Designing a minibinder for an archaeal META domain

The target, a META domain-containing protein from a Methanomassiliicoccales archaeon: MNSNKSSLPVIDRIWSLEEMVLGKRTLKAEKGLFTLFLEVDGNARMRVDCNRAHGSYRLRKDSLSFGPLAATRAYCGGESLHDHFLQLIEATHSYKIQGDRLTLISLDGMLIFSPLG

The starting binder, 88 residues long: DEEFDFTEKERKELERIFEKAERYVRNAKRGRASVDSPEGQELKRELVSFLDSLVNDSASKASQAIAFLRKRGGEEFMSHLRKLMKSQ

The two are predicted to dock like this:
Amino acid sequence: MNSNKSSLPVIDRIWSLEEMVLGKRTLKAEKGLFTLFLEVDGNARMRVDCNRAHGSYRLRKDSLSFGPLAATRAYCGGESLHDHFLQLIEATHSYKIQGDRLTLISLDGMLIFSPLG
Amino acid sequence: DEEFDFTEKERKELERIFEKAERYVRNAKRGRASVDSPEGQELKRELVSFLDSLVNDSASKASQAIAFLRKRGGEEFMSHLRKLMKSQ
């Protein structure tokens, strides 16, 4: 059993949003409500509260970015982080992984994930 | 305005990056720099590296650095930086 990695692989893993950082605000997310899965074929799939989204992604040495997203359009409620999540995904330019924590970085804010399961 | 949780070293680096970013934006508006120019590429690399180092401490600190840049530079300035950061 190989267990010598210091950080988990980013692709082919279900990531669950734990926190969203917007300016000075840190907003917690319910486990499993917002998820990200980067398929090996270059397609990203997401749960976005009551909706589902998908689109292409590009992963390079120090960068991660997403192409245009196609999403279902149900209304998830006024308190939902739905719109903020999509905004931050679309703005993402880089990422950092530290152990089992994945942080997506943009000039609009940060999304912090942990593995689901 | 508001207190930020930066060390002296981080504060100096943030000020230096802001000055470099402001110069880039001025040059880009005059057609003397672009996302593909040496100046643009250097700024992108430095900003990515700086934000990455701040995320080592916390995502909140990195987000505060972004807020600093937005407050000082304004939305047009940030629009140029977003275009730079999304470039390949």

The binder's helices 2, 3 and 4 lie against target strands bearing His93, Lys96, Ile105, Met110 and Ile112, and against loops bearing Gly23, Lys24, Leu107 and Asp108. Nothing here is measured in a lab: the structures and the effects of all changes are computed predictions. Each mutant alters the binder and is compared with the current lead, initially the starting design.

Mutant 1. What happens with Ser34 to Thr in a loop, Val48 to His in helix 2 and Phe77 to Ala in helix 4? Result: The trio is predicted to strengthen binding and becomes the current lead. His48 rests against target Asp62, a plausible partner for a polar ring, whereas valine had no lasting contact. Positions 34 and 77 engage the target neither before nor after, but no change is tested alone, so the credit stays shared.

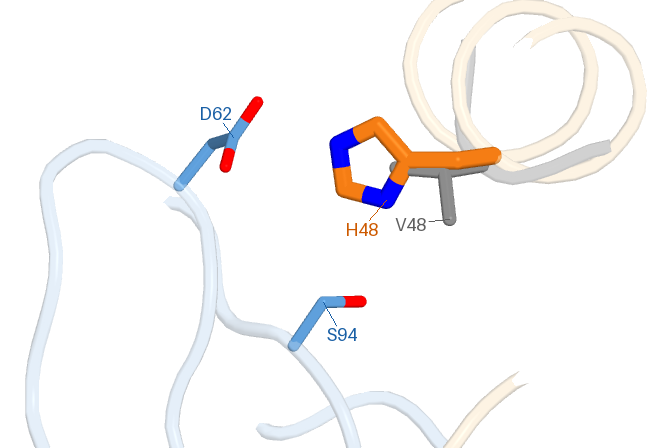
Val48 to His near target Asp62 and Ser94, with the old side chain gray, the new one orange and target residues blue. Only one of the repeated predictions is pictured each time, with dashes for its possible hydrogen bonds; only those that persist from model to model count as bonds in the text.

Mutant 2. How does Ala62 to Gln, in helix 3, affect binding? Result: It is predicted to weaken binding greatly and is dropped. Glutamine presses on target Met110, which alanine only grazed, but binder Asp52, Val55 and Ala59 lose their packing against target Lys96, Thr103 and Ile112, respectively. The larger side chain probably pushes the binder out of position.

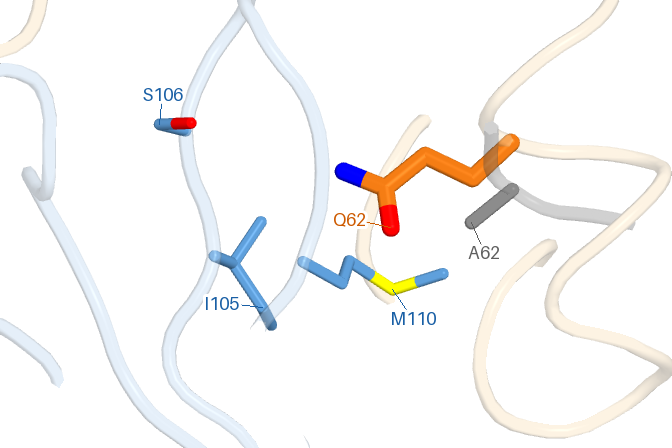
Ala62 to Gln near target Ile105, Ser106 and Met110.

Mutant 3. What does Ser63 to Gly do in helix 3? Result: Predicted binding is about the same, and the current lead stays. Serine's hydrogen bond to the backbone of target Gly23 disappears, leaving faint contact. Binder Ala62 and Ile66 take over from Ala59 against target Met110, which may compensate.

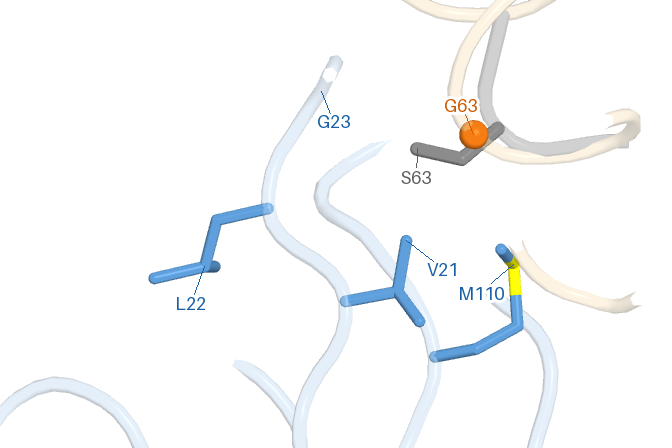
Ser63 to Gly near target Val21, Gly23 and Met110.

Mutant 4. And Ser63 to Ala? Result: This is predicted to leave binding essentially unchanged, so serine stays. Alanine also lacks the hydrogen bond and merely brushes target Val21, Gly23 and Met110. The hydroxyl seems to contribute little.

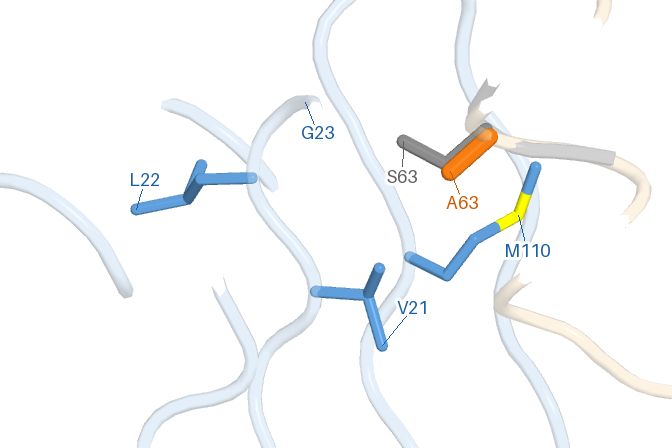
Ser63 to Ala near target Val21, Gly23 and Met110.

Mutant 5. What follows from Asp52 to Gln in helix 2? Result: The change is predicted to strengthen binding and joins the current lead. Aspartate formed a salt bridge with target Lys96, while glutamine hydrogen-bonds to both Lys96 and the backbone of target Tyr95. A longer amide that both donates and accepts hydrogen bonds appears to suit this strand better than a short acid.

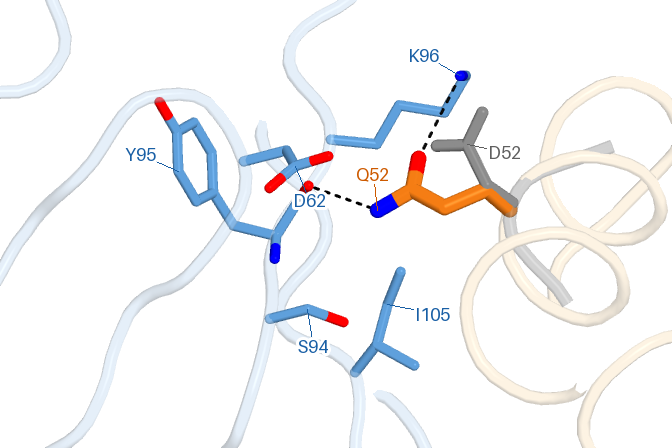
Asp52 to Gln near target Ser94, Tyr95 and Lys96.

Mutant 6. How does Ala62 to Pro fare? Result: Binding is predicted to weaken, so alanine remains. Proline sits more firmly on target Met110, but binder Ala59 loses that residue, and binder Gln52 and Asn56 each give up an interaction with target Lys96. As with glutamine, extra bulk may shift the binder, and proline can also distort a helix.

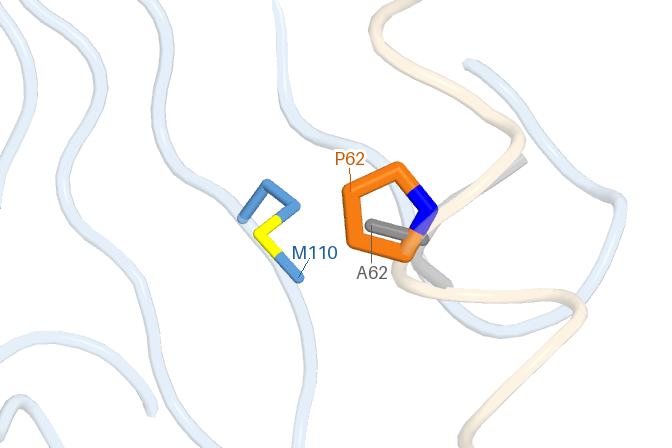
Ala62 to Pro beside target Met110.

Mutant 7. What about combining Glu2 to Gln in a loop, Leu51 to Thr in helix 2 and Arg70 to Lys in helix 3? Result: Together they are predicted to weaken binding and are discarded. Lys70 keeps neither arginine's hydrogen bond to the backbone of target Leu107 nor its salt bridge with target Asp108. Thr51 loses leucine's light contact with target His93 and Leu107, while position 2 still skims target Lys24. The losses at 51 and 70 are plausible causes, though neither is isolated.

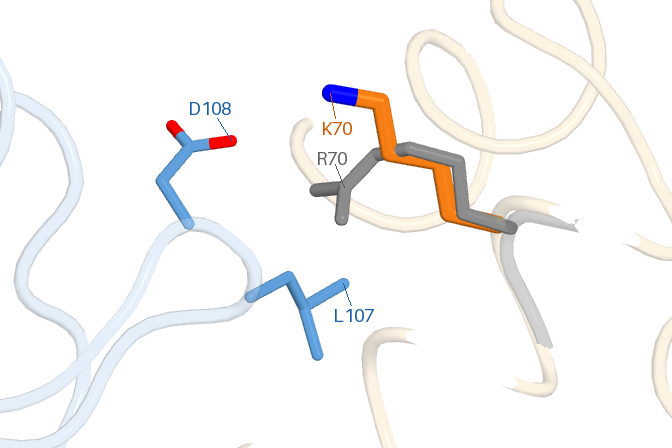
Arg70 to Lys near target Leu107 and Asp108.

Mutant 8. Does Arg82 to Lys, in helix 4, alter binding? Result: The prediction barely moves, and arginine is retained. Lysine likewise lies against target Leu107 and forms a salt bridge with target Asp108. Either long, positive side chain seems adequate.

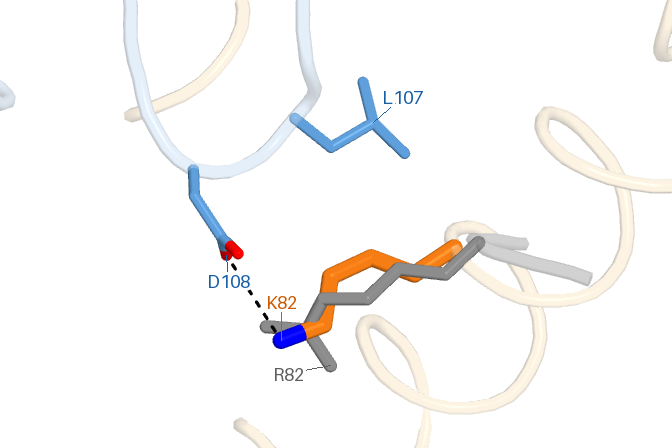
Arg82 to Lys near target Leu107 and Asp108.

Mutant 9. What is the effect of Ile66 to Ala in helix 3? Result: It is predicted to strengthen binding and is carried forward. Alanine still contacts target Leu107. Binder Leu51 now meets target Ile105, binder Ala62 settles on target Met110, and binder Asp5 gains a salt bridge with target Lys24. Removing bulk probably lets the surfaces fit more closely.

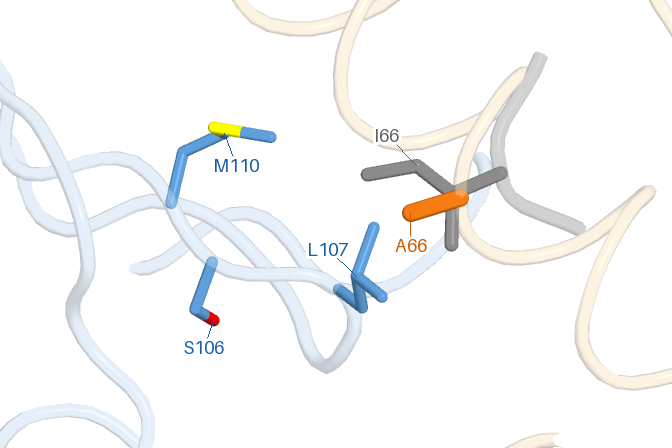
Ile66 to Ala near target Ser106, Leu107 and Met110.

Mutant 10. How does Leu81 to Phe in helix 4 compare? Result: Predicted binding holds level, and the current lead stands. Both side chains only graze target Leu107, so the ring apparently finds little to grip. Binder Arg70 trades packing for a salt bridge at target Asp108.

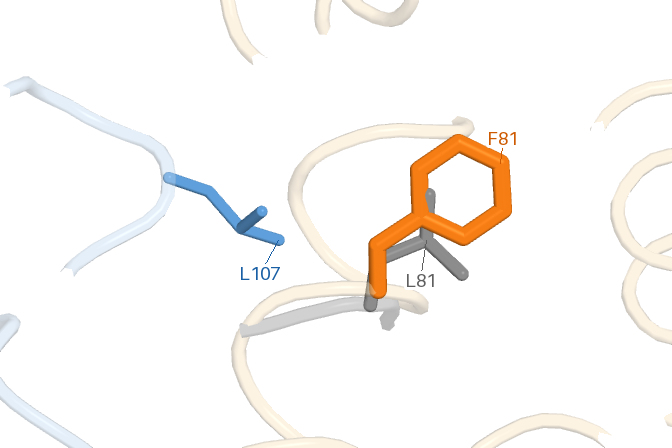
Leu81 to Phe beside target Leu107.

Mutant 11. What does Arg70 to Asn do? Result: No real change in binding is predicted, and arginine stays. Asparagine loses the contact with target Asp108 but preserves the hydrogen bond to the backbone of target Leu107. With mutant 7, this hints that the bond matters more than the charge.

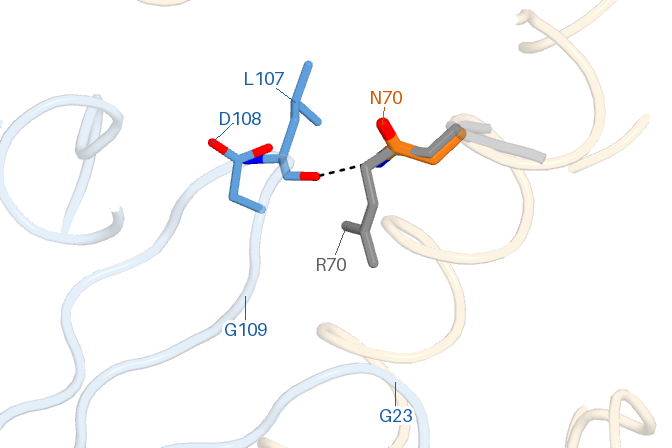
Arg70 to Asn near target Leu107 and Asp108.

Mutant 12. What comes of Asp5 to His in a loop, together with Ser63 to Phe and Arg82 to Val? Result: This set is predicted to weaken binding and is not kept. His5 and Val82 lose salt bridges with target Lys24 and Asp108, respectively. Phe63 spreads across target residues 21 to 23 and 108 to 110, but lacks serine's hydrogen bonds to the backbone, and binder Ala62 leaves target Met110. Lost charge pairs, crowding or both could be responsible.

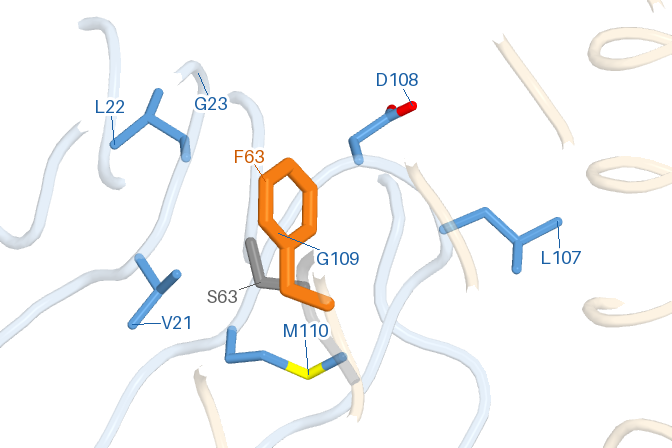
Ser63 to Phe near target Val21, Leu22, Gly23, Asp108, Gly109 and Met110.

Mutant 13. How does binding respond to Leu47 to Asp in helix 2? Result: It is predicted to weaken sharply, so leucine remains. Either residue makes only slight contact with target Leu107. Yet binder Arg70 loses its hydrogen bond to that residue's backbone, and binder Ala59 parts from target Ile112. A charge in a likely hydrophobic setting may disturb the binder's own helix packing.

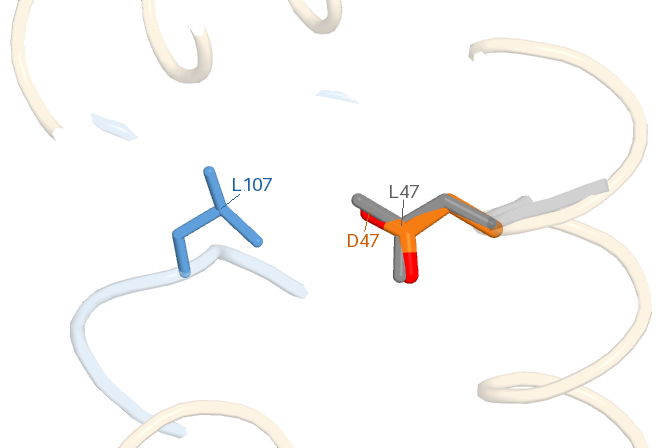
Leu47 to Asp beside target Leu107.

Mutant 14. What about Ala59 to Ser in helix 3? Result: Binding is predicted to stay much the same, and alanine is kept. Serine holds on to target Ile112 but lets go of target Met110. Its small size probably makes it tolerable on this hydrophobic patch.

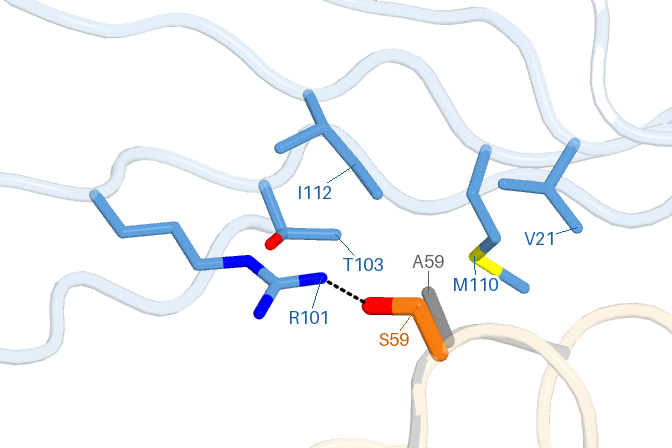
Ala59 to Ser near target Met110 and Ile112.

Mutant 15. What does Asn56 to Met bring to helix 2? Result: It neither strengthens nor weakens predicted binding appreciably, so the current lead stands. Methionine still lies along target Lys96 but loses asparagine's hydrogen bond to it. A new hydrogen bond with target Gln98, made through the backbone, may offset that loss.

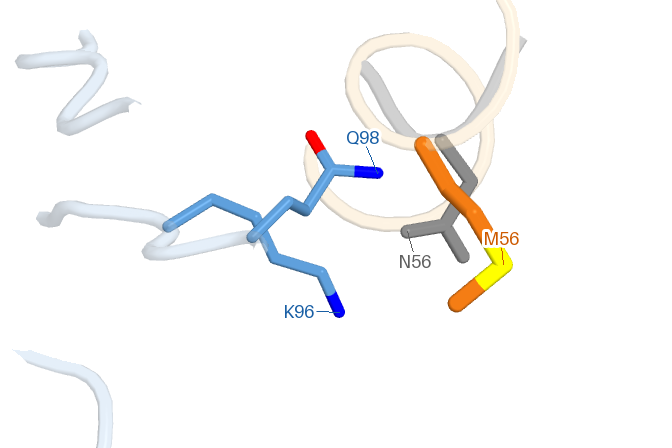
Asn56 to Met near target Lys96 and Gln98.

Mutant 16. What happens with Leu51 to Lys, plus Ser60 to Pro and Ala66 to Ser in helix 3? Result: The combination is predicted to weaken binding severely and is set aside. Lys51 trades leucine's contact with target Ile105 for a hydrogen bond to the backbone of target Ser106. Position 60 shifts its faint contact from target Val21, Gly23 and Lys24 to Thr26, while Ser66 still meets target Leu107. Binder Val55 and Ala59 lose target Thr103 and Ile112, respectively. Polar groups on a hydrophobic surface and a proline in a helix are all suspects.

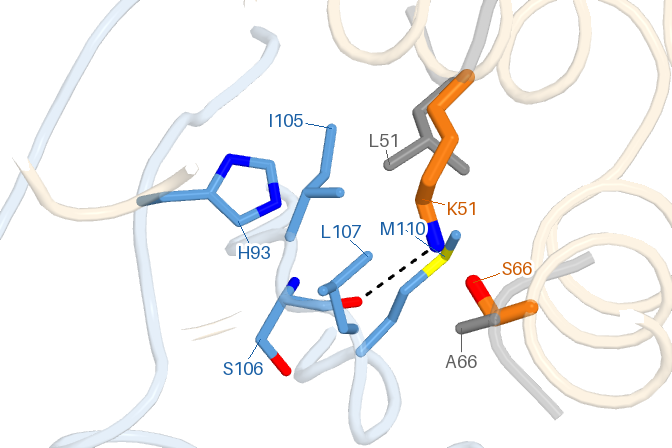
Leu51 to Lys and Ala66 to Ser near target Ile105, Ser106 and Leu107.

Mutant 17. How does Arg70 to Leu fare alongside Met78 to Tyr and Lys86 to Phe in helix 4? Result: Weaker binding is predicted, and none is adopted. Leu70 touches target Leu107 but cannot hydrogen-bond to it, and Tyr78 leaves Leu107 to hydrogen-bond with target Asp108. Phe86 rests on target Ser65, giving up lysine's hydrogen bonds to the backbone of target Phe66 and Glu90. Binder Arg82 also loses Leu107 and Asp108. The lost polar links may explain the drop, but no single change can be blamed.

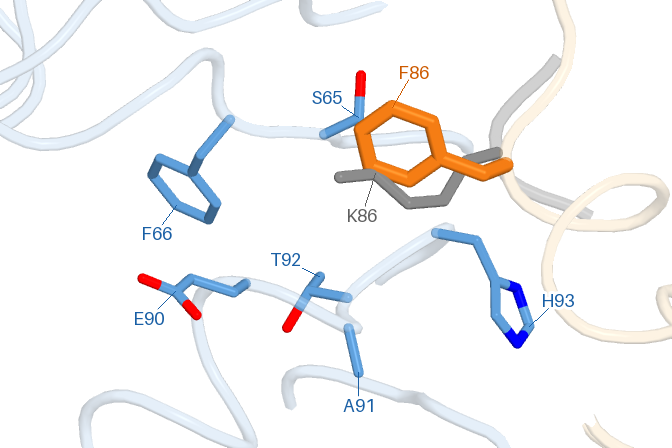
Lys86 to Phe near target Ser65, Phe66 and Glu90.

Mutant 18. What does Ser63 to Ala do now that Gln52 and Ala66 are in place? Result: Predicted binding is again about equal, so serine stays. Alanine keeps the packing against target Val21 and Gly23 without serine's hydrogen bonds to their backbone. A small side chain seems sufficient.

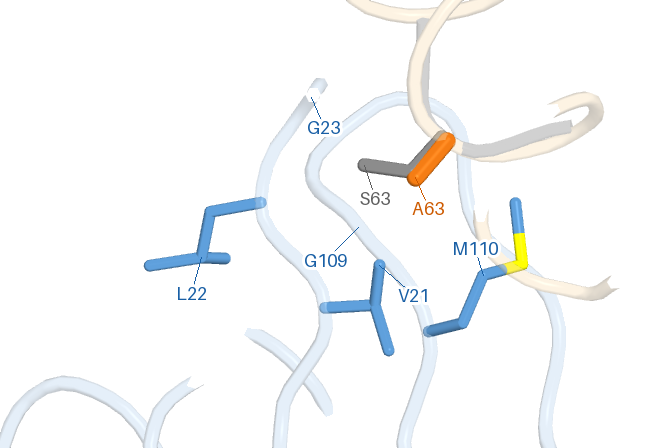
Ser63 to Ala near target Val21, Leu22 and Gly23.

The best design is mutant 9, carrying Ser34 to Thr, Val48 to His, Asp52 to Gln, Ile66 to Ala and Phe77 to Ala. It is predicted to bind far more strongly than the starting design, with a confidently modelled interface.

Its sequence: DEEFDFTEKERKELERIFEKAERYVRNAKRGRATVDSPEGQELKRELHSFLQSLVNDSASKASQAAAFLRKRGGEEAMSHLRKLMKSQ

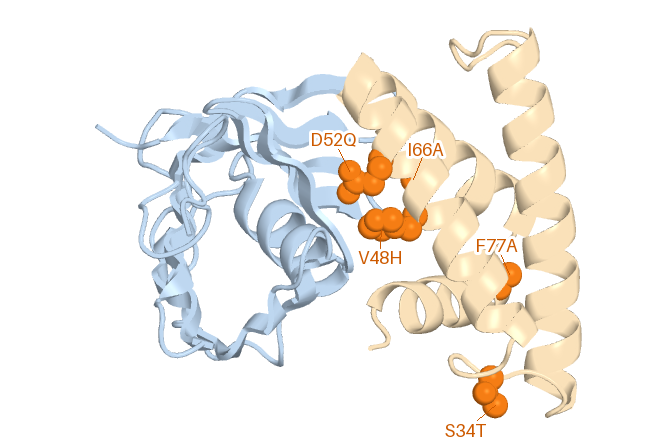
The final complex, with the target pale blue, the binder pale orange and side chains that differ from the start as orange spheres.

What does this target want from a binder? The predictions favor a close fit over its hydrophobic Ile105, Leu107, Met110 and Ile112. Binder Leu51, Val55, Met78 and Met85 supply nonpolar contact, while helix 3 does best with small residues: alanine at 62 and 66, alanine or serine at 59, and serine, alanine or glycine at 63.

Around that patch, the predictions favor glutamine at binder position 52 for target Tyr95 and Lys96, arginine or asparagine at 70 for the backbone of target Leu107, and arginine or lysine at 82 for target Asp108. Binder Asp5, His48 and Lys86 add polar contacts, though none is tested alone. The predictions argue against glutamine or proline at binder position 62 and aspartate at 47. Less certainly, because the evidence comes from combined changes, they disfavor polar residues at 51, proline at 60 and bulk at 63.